Biochemist: The target is a DUF541 domain-containing protein from Polyangium: MPKTKTTKLFALLATCALSAVSTPAFAVEDAEAEAAHHAEEKAESRIVTVQGLGEVMVTPDSMRTSVSVRARARTLAEAREEAGTKTQAVLTALEGLGIQALQVRTVEISVSPIHERQREGDDTPPQIIGYEAESRLSVALRNVEVDVLRAQGSRILDTALAAGANVVGGVQFFLNEPREAHRLALVAAVRDAQQNADVVAGASDVTLTGLKTISTETVQSYGYAQQAMISEDMVTSVGGFPVEPGEIQVSAQVTATFLFKE

The starting binder is a nanobody, numbered sequentially along its chain: QVQLQESGGGLVQPGGSLRLSCAASGSIGDFNIMGWYRQTPGNQRELVATISMFGSTNYADSLKGRFTISRENAENTVYLQMNSLKPEDTAIYYCKYLQLYPNRASPYYWGQGTQVTVSS

Backbone model:
Amino acid sequence: MPKTKTTKLFALLATCALSAVSTPAFAVEDAEAEAAHHAEEKAESRIVTVQGLGEVMVTPDSMRTSVSVRARARTLAEAREEAGTKTQAVLTALEGLGIQALQVRTVEISVSPIHERQREGDDTPPQIIGYEAESRLSVALRNVEVDVLRAQGSRILDTALAAGANVVGGVQFFLNEPREAHRLALVAAVRDAQQNADVVAGASDVTLTGLKTISTETVQSYGYAQQAMISEDMVTSVGGFPVEPGEIQVSAQVTATFLFKE
Amino acid sequence: QVQLQESGGGLVQPGGSLRLSCAASGSIGDFNIMGWYRQTPGNQRELVATISMFGSTNYADSLKGRFTISRENAENTVYLQMNSLKPEDTAIYYCKYLQLYPNRASPYYWGQGTQVTVSS
């Protein structure tokens, strides 16, 4: 009984029926898909791709460094015992500073043999003449004012050296929570990319019509000041090494593709 | 220039609670971080907590669970809810405002401080 409804459906909403009279429903859908494909290809050929850079300069609130306790002895047991004693002395001395934000952690403990120097022309394997034990400590001061970093940085290093550390690594200054600075750097990078696209479009006598794609190509989630290498040898040659935190840079980069028209 | 006005400090018994507030006024920018630091006599200021305009928080490890930072962006005001207070929490509490800028130095400002005293 609904034959007239089927006839109206074949008429395909009158306008579609006029199109369908000359083309089947599949051919109409295939033509629409092909037209969308051609529009997509044309849009892809009318693009401008630019990079944008963003930077945020902030005062650091944290520092970290690595210190080493090394001991050499004829036996493995003696080397380990001496390194352990020096390590405890360093830990006790750093705790004695009374700096509540200071974190000290043992990162690595190792023992390795010391070999005699190989003589030129001597084919005999070098003999073990002793052992070196090393305890590497991570020392960090987090979430403090920059004035605290300045005041305590040298004191932490000097205290570790005076208590028996043999090697002091470089000092890295950083932002303990850089996420918000990085988000602002991303905003700045997107703004920079837009400006670059506007410049290119203007010089090419075209009009930007929209953002097609955007991606972050390089992630620099943490900025840090240039570090100085601080070691027992460096301290000896120049006297005490002052710690002066500088501003750090948190950066972001984006790549953006814009559509344009003539 | 940003001005900070702290309030809410005072004397409280151990186990008690206080709520500090800090209102920022002046040239308030779109990207800023507000927070609380504290200082005891003979010591340097230490972080208590920070909060961004987007609600991201950062707490000193030793204070997690007892203190809660929050902010009201419409009023440019940050709050510190301090619960289960202990005598060692006695300090001057300072508000800090950090203005983030792209491609230039990011300035910071301190409040005058408010005294919190927890006496047994």

Structural biologist: All structures here are modelled, so every effect on binding is a prediction rather than a measurement.

Biochemist: Does the binder mutation N103E enhance binding to the target?

Structural biologist: No, it greatly reduces predicted binding. N103, in CDR3, makes a backbone-to-backbone hydrogen bond with the target's E55, whereas the glutamate candidate cannot be placed reliably. A negative charge so near E55 may repel it. The starting design remains the incumbent.

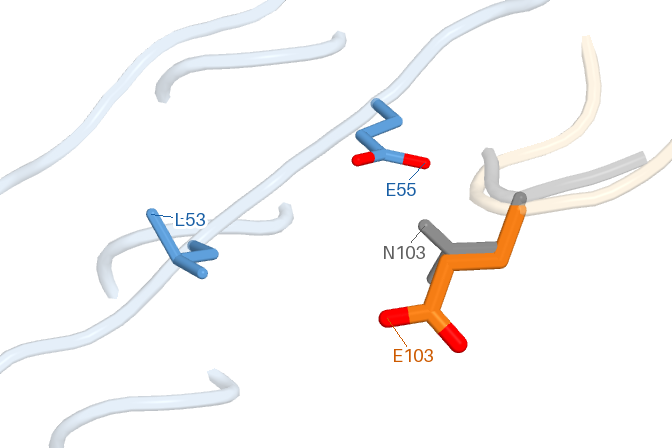
N103E is shown near target residues L53 and E55, with the old side chain gray, the new one orange and the target's residues blue. Here and below, any dashes link polar atoms that lie close in one sampled model; some don't hold up in repeat predictions, and the text doesn't count them.

Biochemist: What do S52P and A105R together do to affinity?

Structural biologist: They are predicted to raise it, and both carry forward. In CDR2, proline rests against the target's E180, as serine does. In CDR3, A105 only grazes the target's M57 and E247, while arginine forms a salt bridge with E247. That added reach may help, but neither mutation can take the credit alone.

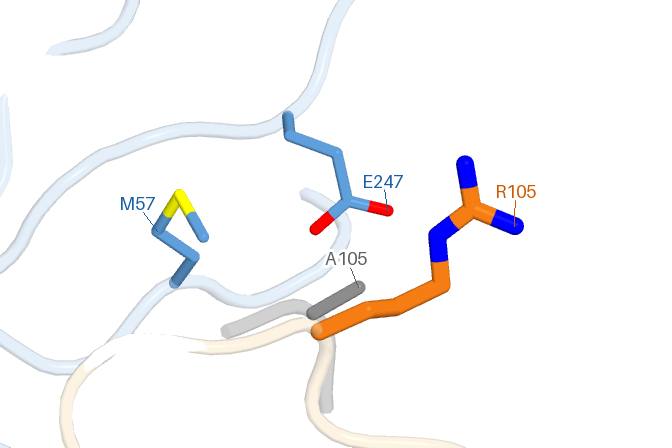
A105R is shown with target residues M57 and E247.

Biochemist: Is S106A likely to make the binder stickier?

Structural biologist: No, it is expected to be far less sticky. S106 in CDR3 touches the target's V58, pairs backbone to backbone with M57, and also hydrogen-bonds to that backbone through its side chain. Alanine lacks the hydroxyl and yields no dependable binding pose, suggesting that this group helps anchor the loop.

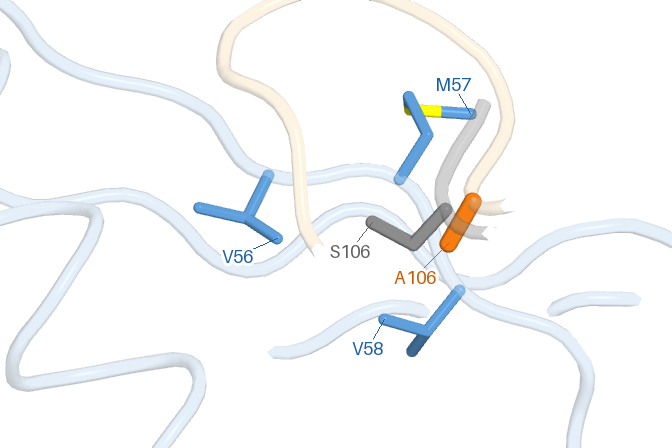
S106A is shown with target residues V56, M57 and V58.

Biochemist: Judge the F31Y candidate: does binding drop?

Structural biologist: Yes, computed binding drops sharply. F31 in CDR1 lies against the target's E180 and L184, and tyrosine keeps only L184. Its extra hydroxyl may sit awkwardly on this partly nonpolar helix face.

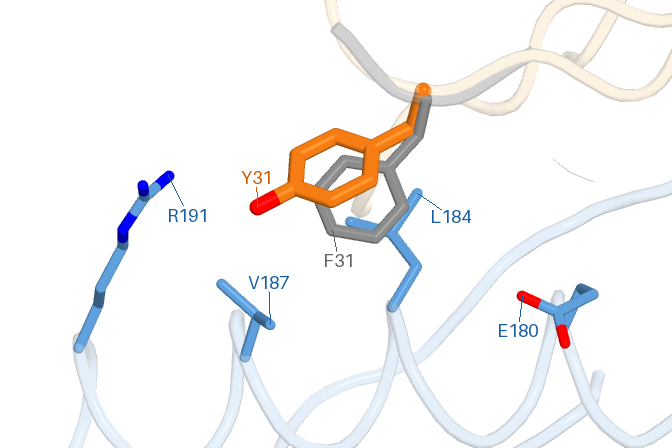
F31Y is shown with target residues E180, L184, V187 and R191.

Biochemist: Would I33R disrupt binding?

Structural biologist: Yes, predicted binding weakens. I33 in CDR1 contacts the target's E180, whereas arginine turns to the target's E177, touching it and hydrogen-bonding to its backbone. That bond apparently fails to make up for losing isoleucine's compact fit.

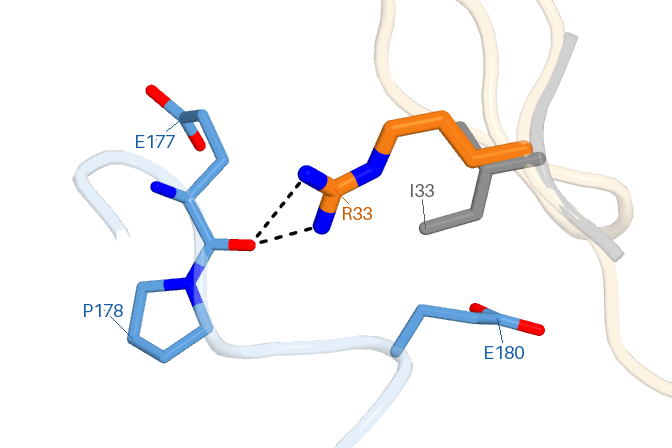
I33R is shown with target residues E177, P178 and E180.

Biochemist: Is N58G combined with P102R bad news for binding?

Structural biologist: Yes, very bad news in the predictions. In the incumbent, N58 of CDR2 meets the target's E177, and P102 of CDR3 meets the target's L184. The candidate has no convincing placement. Glycine removes a side chain and arginine brings charge to a hydrophobic spot, so either or both could be responsible.

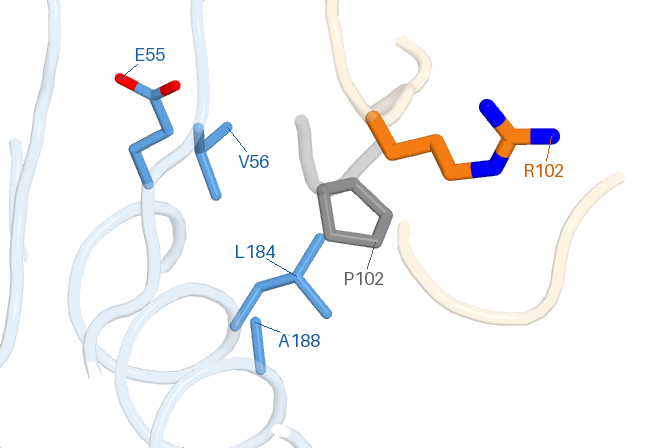
P102R is laid onto the earlier design's pose, near target residues E55, V56, L184 and A188.

Biochemist: Does P102V enhance binding?

Structural biologist: Yes, it enhances modelled binding, and this candidate becomes the incumbent. Valine keeps proline's contact with the target's L184 and adds A188, a helical turn further along. Its small, branched side chain seems to cover this nonpolar patch more fully.

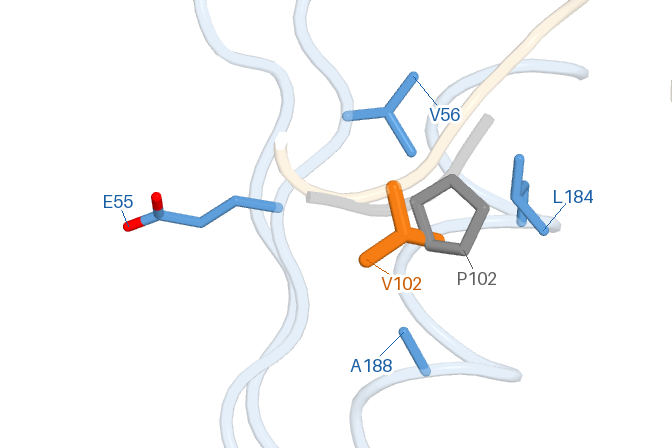
P102V is shown with target residues E55, V56, L184 and A188.

Biochemist: What does L100Q do to affinity?

Structural biologist: It reduces predicted affinity severely. L100 in CDR3 nestles among the target's V56, E180 and A181, between a strand and a helix. With glutamine, the binder's position is uncertain. Burying a polar amide there is probably costly.

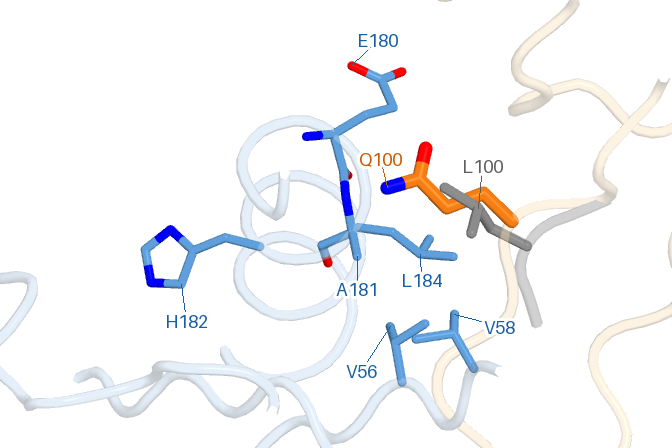
L100Q is laid onto the earlier design's pose, near target residues including V56, E180 and A181.

Biochemist: Is L100M likely to make the binder stickier?

Structural biologist: No, it is predicted to be much less sticky. Methionine retains the target's E180 and A181 but loses V56. Elsewhere, the binder's F31 loses the target's E180 and R183, and its S106 loses backbone pairing with the target's M57. Hydrophobicity alone seems insufficient; leucine's shape may help seat the surrounding interface.

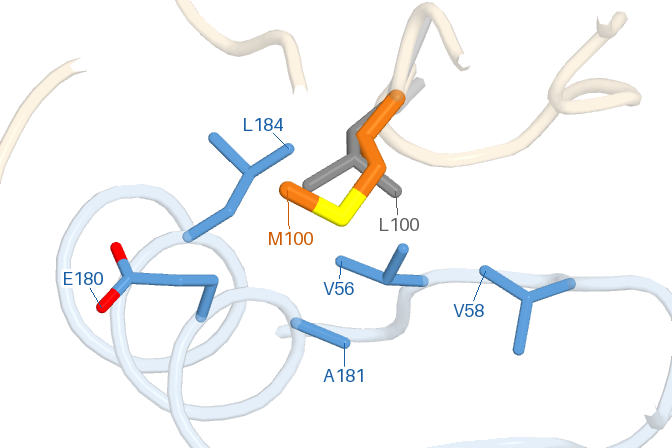
L100M is shown with target residues including V56, E180 and A181.

Biochemist: Judge L100W: does binding drop?

Structural biologist: Yes, modelled binding drops steeply. No trustworthy pose emerges to compare with leucine's. Tryptophan's double ring is plausibly too bulky for the space between the target's V56, E180 and A181.

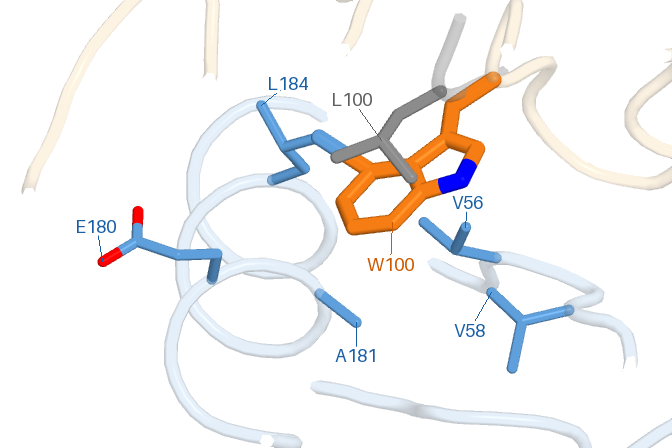
L100W is shown among target residues V56, V58, E180, A181 and L184.

Biochemist: Would R104M disrupt binding?

Structural biologist: No, predicted binding looks undisturbed. At this CDR3 position, arginine and methionine both merely brush the target's M57, which may be why removing the charge matters so little. The incumbent keeps R104.

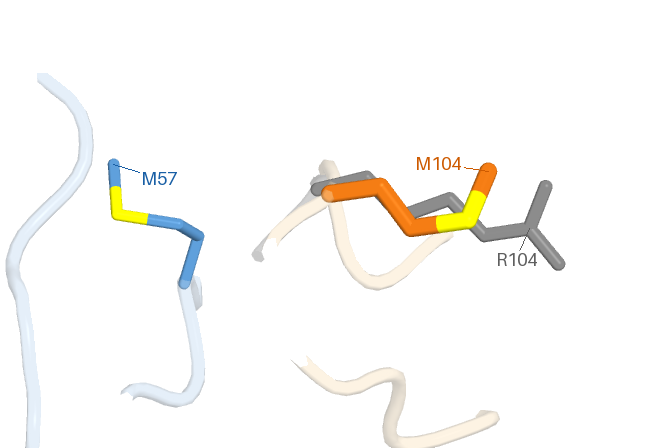
R104M is shown beside target residue M57.

Biochemist: Is F31I bad news for binding?

Structural biologist: Yes, the computed loss is large. In the current incumbent, F31 spans the target's E180, R183, L184 and V187, while isoleucine reaches only L184. Taken with the tyrosine result, this suggests a preference for a broad aromatic ring without a polar tip.

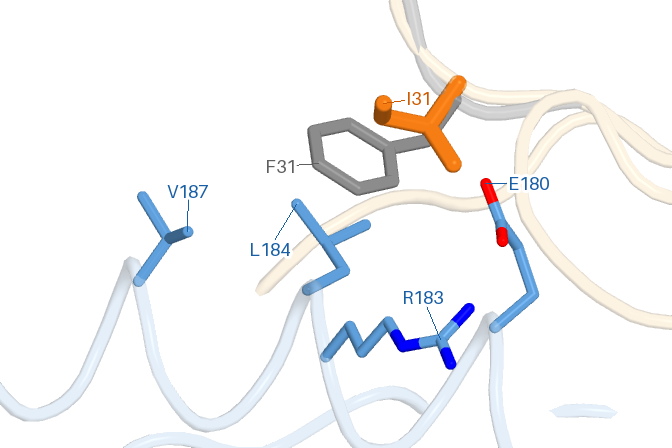
F31I is shown with target residues E180, R183, L184 and V187.

Biochemist: Does R105L enhance binding?

Structural biologist: Yes, it enhances predicted binding and joins the incumbent. Leucine gives up arginine's salt bridge with the target's E247, but still leans on that residue and gains the target's V58. Nonpolar packing appears to be worth more here than the charge pair.

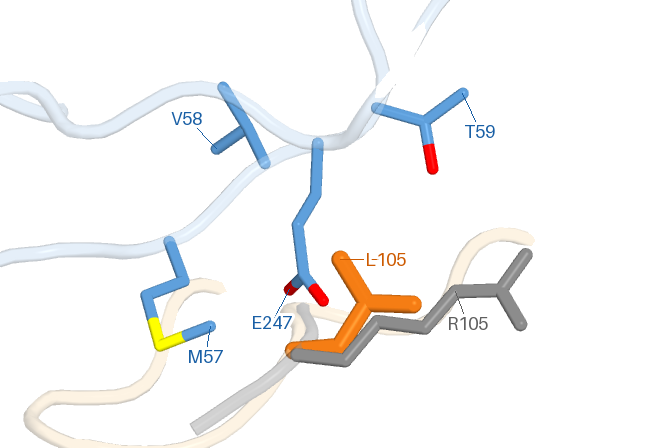
R105L is shown with target residues M57, V58, T59 and E247.

Biochemist: What does L100V do to affinity?

Structural biologist: It is expected to reduce it drastically. The candidate settles into no reliable arrangement on the target. Valine is shorter than leucine and branches earlier, so it probably cannot bridge from the target's V56 to E180 and A181.

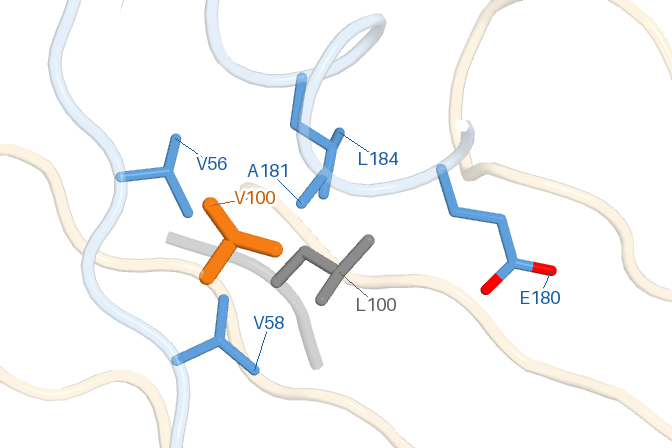
L100V is shown near target residues including V56, E180 and A181.

Biochemist: Is F54P likely to make the binder stickier?

Structural biologist: No, it is modelled as less sticky. F54 in CDR2 only skims the target's E180 and R183, and proline skims E180, so local contacts explain little. Further away, the binder's F31 loses the target's E180 and R183. In the framework, Y37 gains the target's N143, and Q44 trades the target's V148 for contact with A101 and a hydrogen bond to its backbone. Proline may reshape the loop and tilt the whole binder.

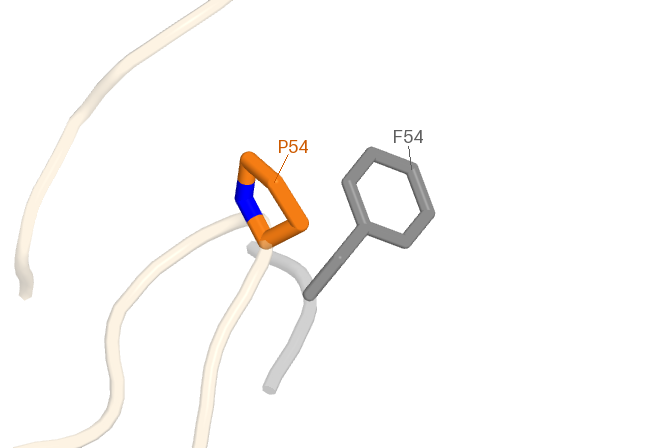
F54P is shown with the old binder laid onto the new pose and no target residue close enough to draw.

Biochemist: Judge N58H: does binding drop?

Structural biologist: No, predicted binding holds about steady. Histidine preserves asparagine's contact with the target's E177 and adds a hydrogen bond to it, perhaps only replacing bonds otherwise made with water. The incumbent retains N58.

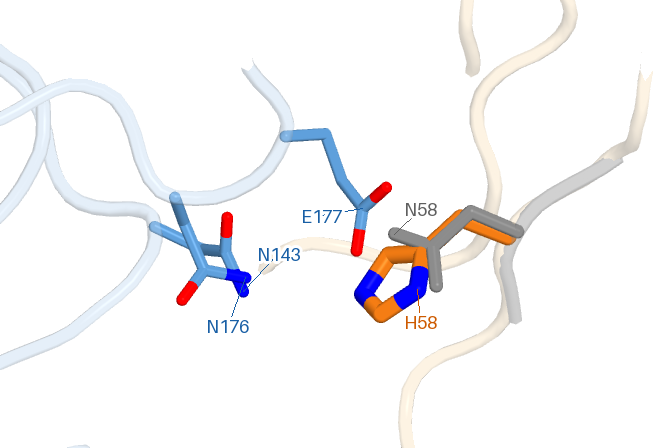
N58H is shown with target residues N143, N176 and E177.

Biochemist: Would L105F disrupt binding?

Structural biologist: Yes, computed binding is weaker, so leucine stays. Phenylalanine still touches the target's E247 but loses V58, and a gained contact between framework R45 and the target's E145 does not compensate. The flat ring presumably fits beside V58 less well than leucine's forked tip.

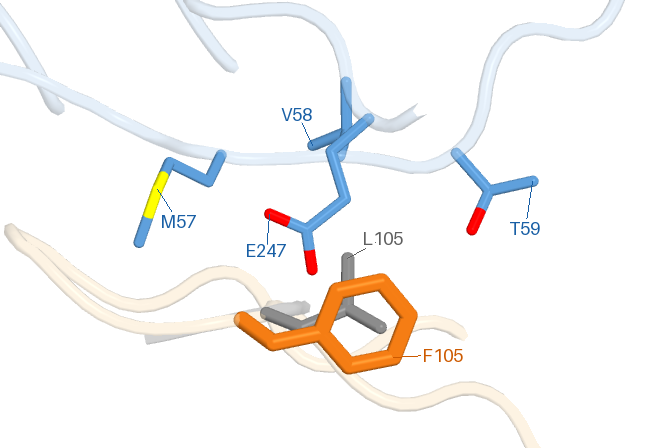
L105F is shown with target residues M57, V58, T59 and E247.

Biochemist: Which design is best overall?

Structural biologist: The incumbent carrying S52P, P102V and A105L relative to the start, the last reached by way of arginine. It has a confidently modelled interface and is predicted to bind far better than the starting nanobody: QVQLQESGGGLVQPGGSLRLSCAASGSIGDFNIMGWYRQTPGNQRELVATIPMFGSTNYADSLKGRFTISRENAENTVYLQMNSLKPEDTAIYYCKYLQLYVNRLSPYYWGQGTQVTVSS

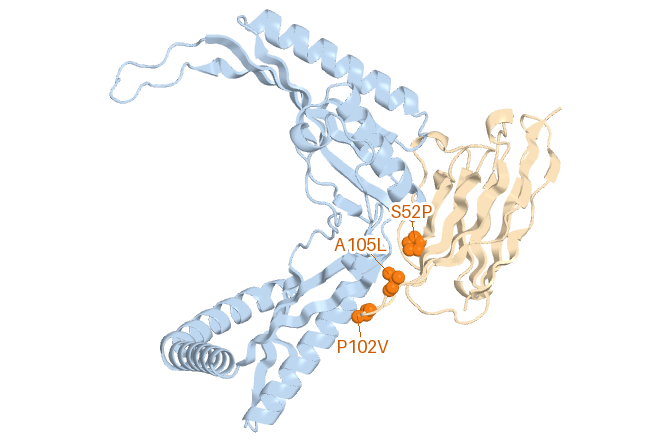
The whole final complex shows the target in pale blue and the binder in pale orange, with side chains that differ from the start as orange spheres.

Biochemist: What does this target want from a binder?

Structural biologist: The predictions favor closely fitted nonpolar side chains around a hydrogen-bonded CDR3. The binder's L100 links the target's V56 to E180 and A181, and its F31 covers the target helix from E180 to V187. Valine suits binder position 102, against the target's L184 and A188, and leucine suits 105, against the target's V58 and E247. The small polar N103 and S106 are worth keeping for their bonds to the target backbone at E55 and M57.

The binder's I33 and P52 add packing against the target's E180, though proline's own contribution is unresolved. Framework contacts, such as R45's salt bridge with the target's E145, extend the interface but are not probed by mutation. Methionine at 104 and histidine at 58 are tolerated without clear gain.

The predictions disfavor polar, shorter, unbranched or bulkier replacements for L100, tyrosine or isoleucine at 31, phenylalanine at 105, glutamate at 103, proline at 54 and loss of the hydroxyl at 106. Despite the site's many glutamates, arginine trails an aliphatic side chain at both 33 and 105, so fit appears a better guide than opposite charge.